A phenylalanine in a loop, with a second phenylalanine right beside it, was the most distinctive residue of this site on a blue (type 1) copper domain-containing protein from a Gammaproteobacteria bacterium. The binder was a 93-residue minibinder. Every structure and binding effect described here came from prediction, and none from measurement.

The target sequence: MKKTTQLLGIFLGAVWLNLAAAGNDVVNVEELDIEYAPDAITLQLGQTLHLVNKDPFFHNSRISVLKADGSEGTVVMKAKKELPNDETDFKFTKTGKYKIRCMVHDGMTAVVTVTK

The starting binder: EEERRRRIREAYLANIVYMPRPEGEDVEDDPFAGKSEEEREEIKRKALSALERGDYEAFKAVLEEYFPELFASEEQRGRVEEFIKQMKVHLSQ

In silico complex, binder last:
């Protein structure tokens, strides 16, 4: 009786530990007042970039590789229409620097640094 | 404040110009296709000048000259009017 109870407790404890580890998988960025907030983001491979449009008009975020000379390279997330309160999730597959750009609002950009 | 209002006008102008046409939902379709950079900037200046004056009839006239498809149906005209309404609300805050 007591030994069986201990085995169930161990199984439940393992599940509990796994749930606690999941809490840091998302990095949040708001699109507000025609800005990304924050506009400098650091995340690790495996984390999800979470964009939310907090403006009353649509945005159109594209993500591309940010090259050392400051120019944009390969597009890694194609732009789509983001209505007010729409959410966009994205996971990077390679470390490095990337640029987020709203394709409809000039000057609305952010930099993402992806680390291991 | 004055920079805030300018940014709001620019944001809504961009939304109206890049509004999906009946044939497409992809905002990467370029409404300025076939226009030079100078033409693009002139159109934006004319439209923004009308908005700065609060002359929404002149604003729509500029848009209709360069983007007649936005005014080709009652549905599209209605969407343009809705963005103008939302811009006015946003500017008043």
């Amino acid at each position: 009786m007591k030994k069986t109870t201990q085995l169930l407790g161990i199984f439940l404890g393992a599940v509990w530990l796994n749930l606690a580890a999941a809490g840091n998988d998302v990095v949040n960025v708001e699109e507000l007042d025609i800005e990304y907030a924050p506009d400098a983001i650091t995340l690790q491979l495996g984390q999800t970039l979470h964009l939310v449009n907090k403006d009353p008009f649509f945005h159109n975020s594209r993500i591309s590789v940010l090259k050392a000379d400051g120019s944009e390279g390969t597009v890694v997330m194609k732009a789509k229409k983001e209505l007010p309160n729409d959410e966009t999730d994205f996971k990077f597959t390679k470390t490095g620097k990337y640029k987020i750009r709203c394709m409809v609002h000039d000057g609305m950009t952010a930099v993402v640094t992806v680390t291991k | 404040e004055e920079e805030r209002r300018r940014r709001i006008r620019e944001a809504y102008l961009a939304n109206i110009v890049y509004m999906p046409r009946p044939e497409g939902e992809d905002v990467e379709d370029d409404p300025f296709a076939g226009k030079s950079e100078e033409e693009r900037e002139e159109i934006k200046r004319k439209a923004l000048s009308a908005l700065e004056r609060g002359d929404y009839e002149a604003f729509k006239a500029v848009l209709e000259e360069y983007f007649p498809e936005l005014f080709a149906s009652e549905e599209q005209r209605g969407r343009v009017e809705e963005f103008i309404k939302q811009m006015k609300v946003h500017l008043s805050q």

That phenylalanine was the target's F57. The binder's first helix lay across it and its neighbours I34, F58, V104 and H105. The following binder loop reached toward the target's N60 and K81, while later helices added K44, F83 and H90. Each mutant was compared with the current lead, at first the starting design.

The first mutant, A14->F, left predicted binding about the same. The phenylalanine touched the target's V104, just as the alanine had. Nearby, the binder's Y18 gained a backbone hydrogen bond to the target's K81, while its N15 lost one to H105. The larger side chain found no new partner and was not kept.

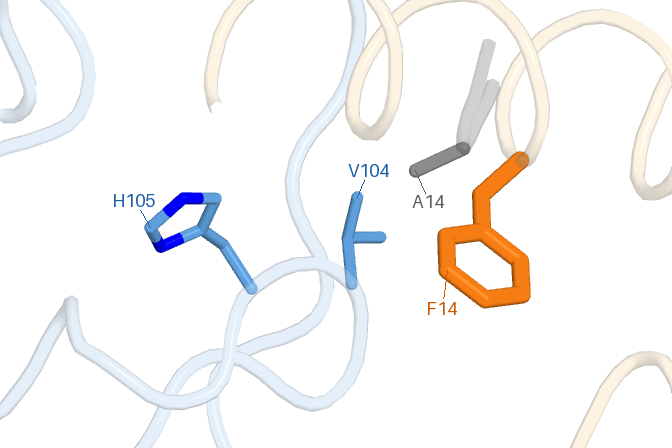
A14->F beside the target's V104 and H105, with the old side chain gray, the new one orange and target residues blue. The close-ups each come from a single predicted structure, whose polar contacts are dashed; the discussion ignores those that don't recur across predictions.

E10->L also came out level in the prediction. Neither side chain made steady contact with the target, so a hydrophobic group here apparently had nothing to bury against.

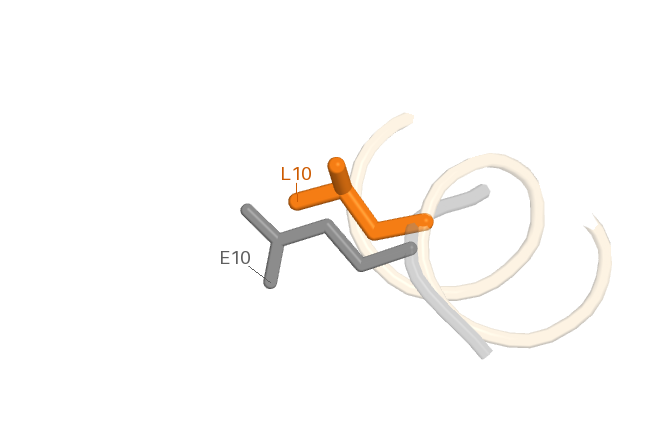
E10->L, with no target residue close enough to draw.

With N15->V, expected affinity was essentially unchanged. The asparagine had rested on the target's F57 and F58 and hydrogen-bonded to the F58 backbone and H105. Valine kept only the packing. Perhaps burying a small nonpolar group offset the missing bonds.

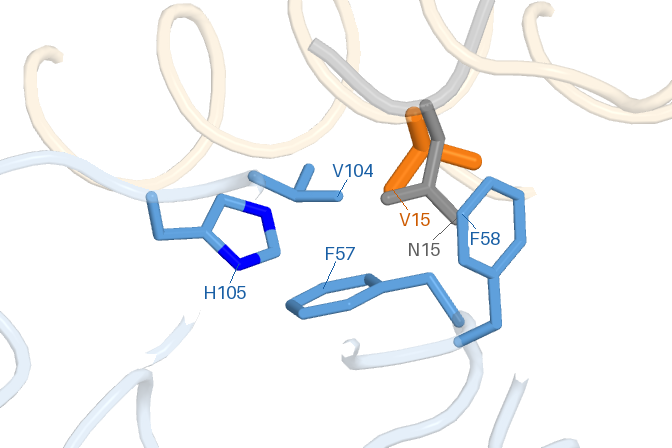
N15->V among the target's F57, F58, V104 and H105.

The pair E10->R/N15->L was predicted to bind worse. The model could no longer place the binder reliably. Since valine had been tolerated at 15, the lost hydrogen bonds alone seemed a poor explanation. The longer leucine may have crowded the site, but the arginine could also have contributed.

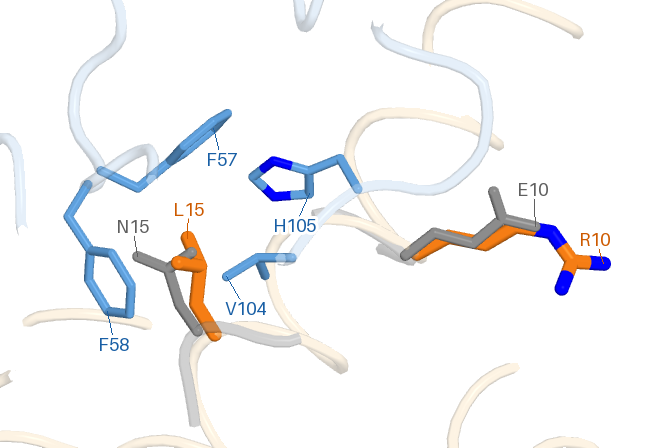
E10->R/N15->L, shown with the target's F57, F58, V104 and H105.

Y12->D produced a large predicted loss. The tyrosine had lain against the target's F57, and with aspartate no dependable arrangement emerged. A short, charged group was probably a poor substitute for a ring on that nonpolar surface.

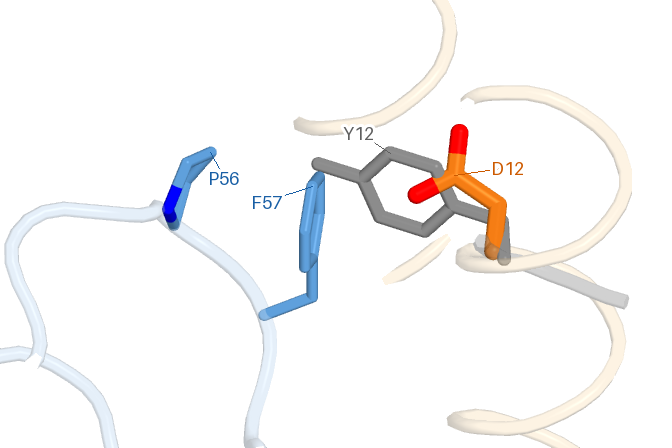
Y12->D next to the target's P56 and F57.

R7->E/K44->Y came out far behind in the prediction, leaving the binding geometry uncertain. The binder's R7 had touched the target's I34, hydrogen-bonded to the backbone of D33 and I34, and formed a salt bridge with E35. Its K44 had paired with the target's D106. Both positive charges vanished, and the glutamate may have been repelled by D33 and E35, though the two effects could not be separated.

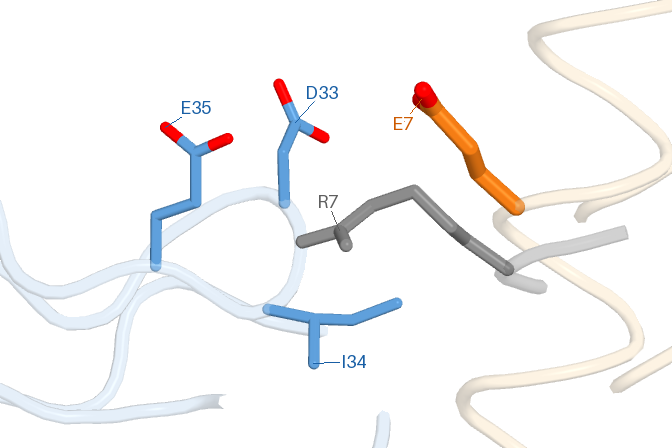
R7->E near the target's D33, I34 and E35, with the mutant laid onto the earlier design's pose.

Y12->M was expected to reduce affinity, though less severely than aspartate. The tyrosine's contact with F57 gave way to an unsettled model of the complex. Methionine is hydrophobic but flexible, which suggested that this position needed a broad, rigid face as well.

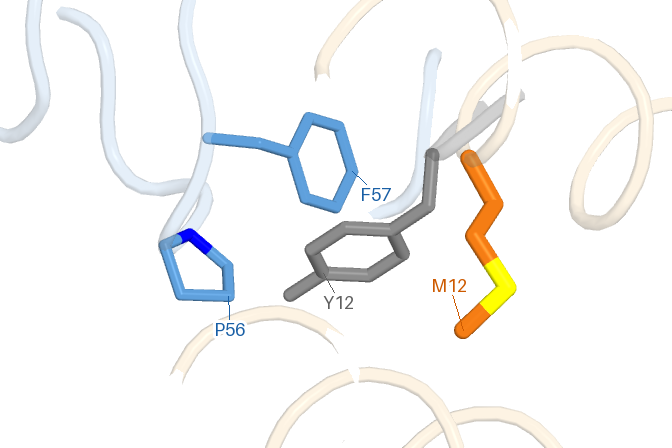
Y12->M beside the target's P56 and F57.

R7->Y made no appreciable difference to predicted binding. Tyrosine gave up the salt bridge and hydrogen bonds but stayed against the target's I34, and the binder's V27 picked up a contact with A79. A positive charge at 7 therefore seemed dispensable when that packing remained.

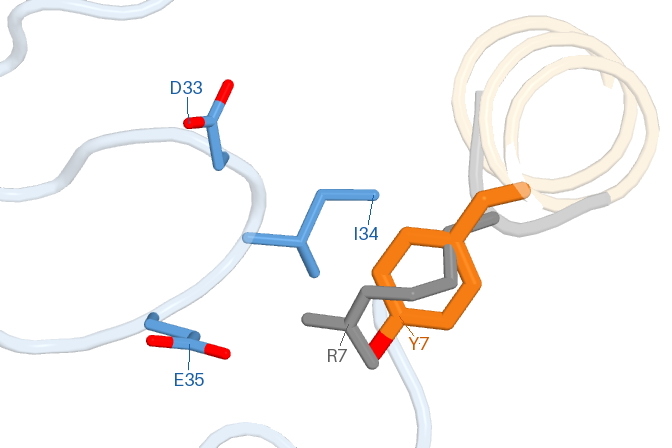
R7->Y with the target's D33, I34 and E35.

For P20->E/H90->V, the prediction was again roughly a tie. Glutamate dropped the proline's contact with the target's K81, and valine kept P56 but let go of F57. The binder shifted, its M19 gaining a backbone hydrogen bond to K81 and its R7 losing the one to D33. These changes may have balanced out, and the starting design remained the current lead.

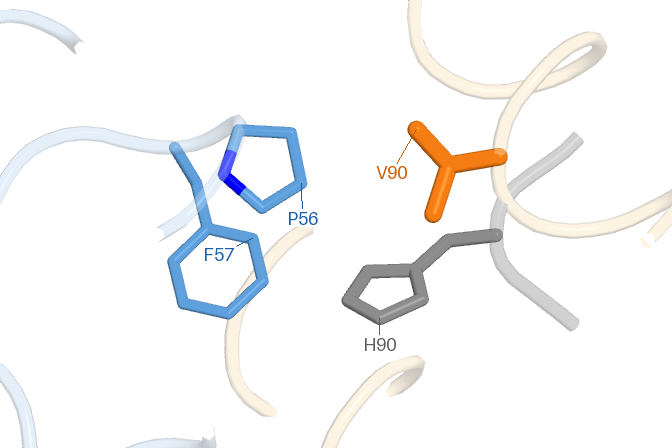
H90->V near the target's P56 and F57.

Y12->W gave a predicted gain. Where tyrosine had touched only F57, tryptophan covered the target's P56 as well. Taken with aspartate and methionine, this pointed to a preference for a wide aromatic surface, a good match for both proline and phenylalanine rings. This mutant became the current lead.

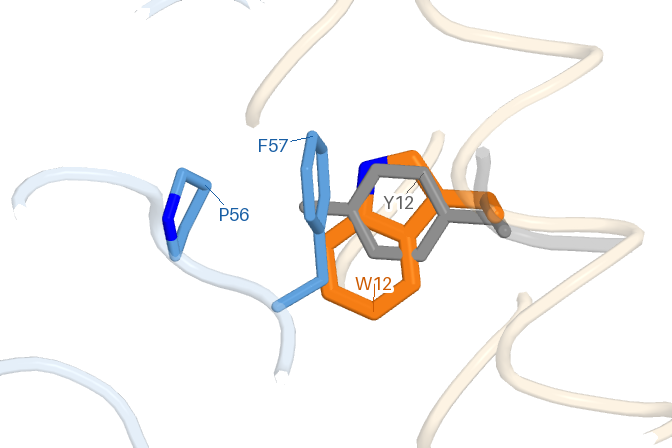
Y12->W against the target's P56 and F57.

On that background, R7->K/Y18->H was predicted to bind far better. In the current lead, R7 had held only a hydrogen bond to the target's D33 backbone. Lysine instead lay on I34 and formed a salt bridge with E35. Histidine kept the tyrosine's contacts with F58 and V104. Meanwhile the binder's V27 gained a backbone hydrogen bond to N60 and contacts with A79 and K80. The smaller ring may have let that loop settle, but neither mutation could be credited alone. Both were carried forward.

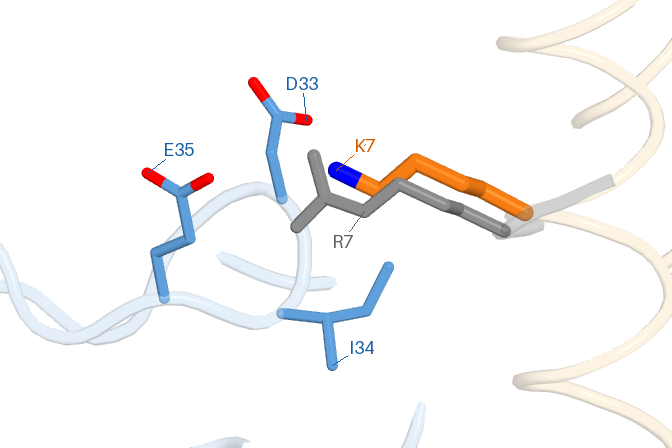
R7->K beside the target's D33, I34 and E35.

N15->D/H18->F brought a large loss in predicted affinity. Aspartate retained the asparagine's packing and hydrogen bonds, while phenylalanine kept V104 but lost F58. The binder's V27 also lost its hold on N60, A79 and K80. Burying a charge beside the target's phenylalanines may have been costly, or the new ring may have disturbed the loop.

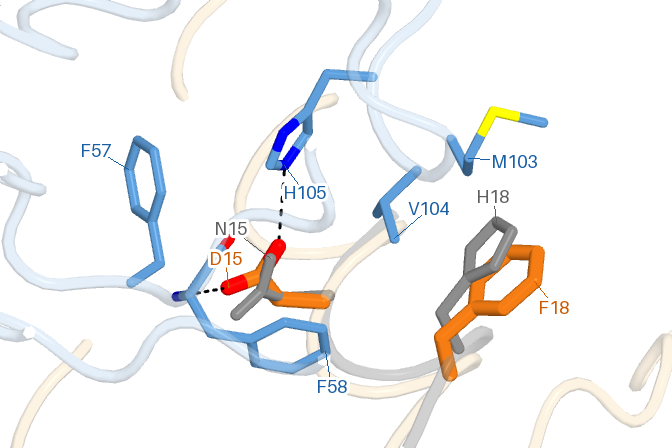
N15->D/H18->F among the target's F57, F58, M103, V104 and H105.

E28->Y came out ahead in the prediction. The glutamate had formed a salt bridge with the target's R62, bonded to the A79 backbone and touched A79 and M103, yet tyrosine made no lasting contact. The binder's loop rearranged. D26 gained packing and a backbone hydrogen bond with the target's K81, and V27 reached F58 while giving up A79 and its bond to N60. The binder's H18 lost F58. Any benefit was presumably indirect, and the contacts did not clearly explain it. This became the current lead.

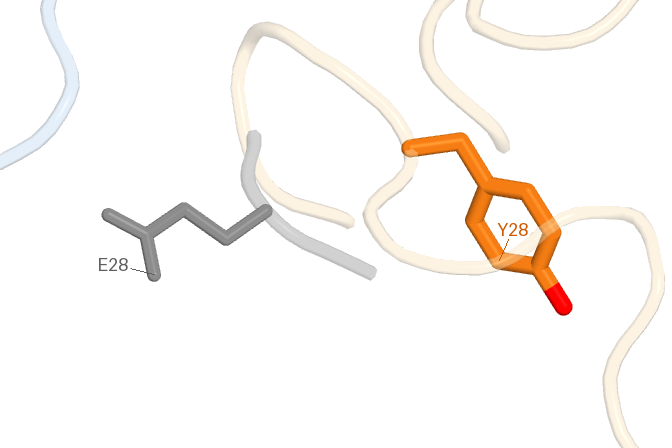
E28->Y, with the old binder laid onto the new pose and no target residue close enough to draw.

A11->S was expected to reduce affinity sharply. The alanine had nestled against the target's I34 and F57, its backbone hydrogen-bonded to H105. With serine, the complex could not be modelled with confidence. Even one hydroxyl seemed unwelcome in that snug, nonpolar spot.

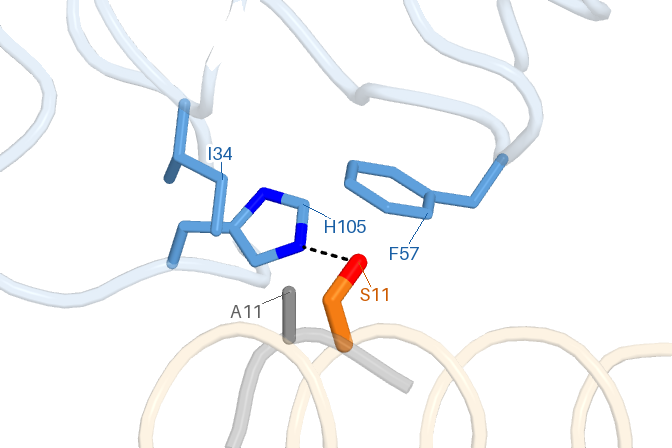
A11->S among the target's I34, F57 and H105.

K7->E/H18->E was predicted to bind much worse, and no trustworthy placement was found. Lysine had engaged the target's I34 and E35, and histidine its V104. The mutant risked repulsion at the first site and a charge against a nonpolar group at the second. Glutamate at 7 had again accompanied a large loss, though never on its own.

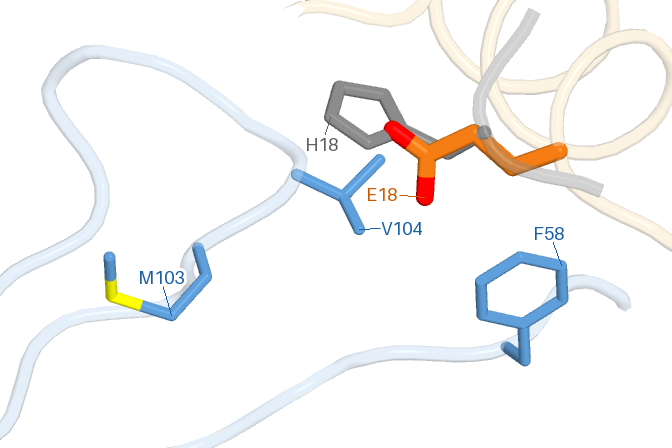
H18->E near the target's F58, M103 and V104.

A11->T fell far behind in the prediction. As with serine, the alanine's fit against I34, F57 and H105 gave way to an uncertain complex. Threonine's extra methyl group was no remedy, suggesting little tolerance for added bulk or polarity.

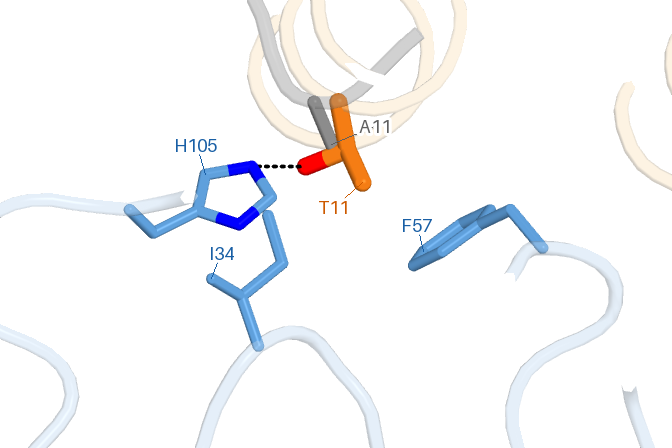
A11->T with the target's I34, F57 and H105.

K7->R left expected affinity about where it was. Arginine kept the lysine's contacts with I34 and E35 and added a hydrogen bond to the D33 backbone. Lysine stayed, but the tie hinted that the earlier paired gain owed more to H18.

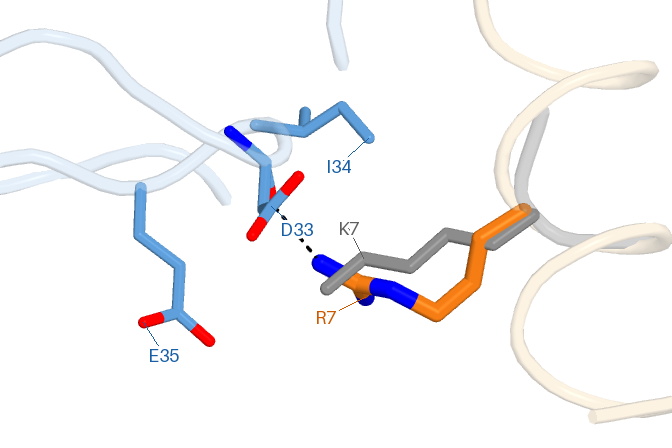
K7->R beside the target's D33, I34 and E35.

The best design overall carried R7->K/Y12->W/Y18->H/E28->Y. It was predicted to bind far better than the start, with a confidently modelled interface.

Its sequence: EEERRRKIREAWLANIVHMPRPEGEDVYDDPFAGKSEEEREEIKRKALSALERGDYEAFKAVLEEYFPELFASEEQRGRVEEFIKQMKVHLSQ

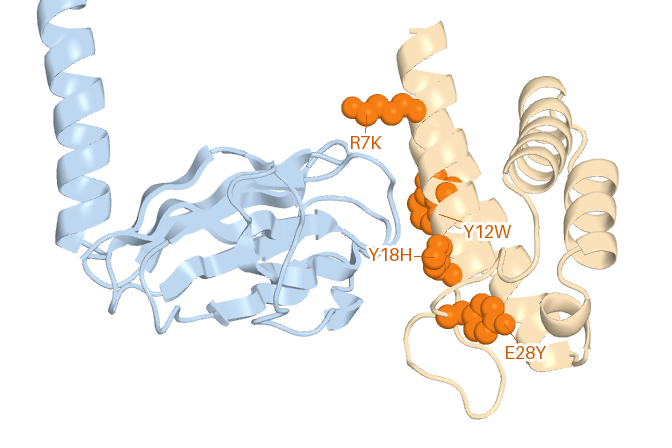
The final complex, with the target pale blue, the binder pale orange and side chains that differ from the start as orange spheres.

So what did this target want? The predictions favored a helix laid across its hydrophobic loop residues, with a small alanine at binder position 11 against I34 and F57, and a broad tryptophan at 12 over P56 and F57. Position 7 suited a side chain that reached I34: lysine or arginine, which also paired with E35, or, in the starting design, tyrosine. Compact, neutral asparagine or valine suited 15, and histidine at 18, against V104, was the likely preference. Tyrosine at 28 was favored, perhaps for how the loop then met F58 and K81. The binder's K44 on D106, F83 on F58 and H90 on P56 and F57 completed the interface, though none was tested alone.

The predictions argued against serine or threonine at 11 and against giving up the aromatic ring at 12. Less certainly, because these came only in paired mutations, they disfavored acidic side chains at 7, 15 and 18, and leucine at 15.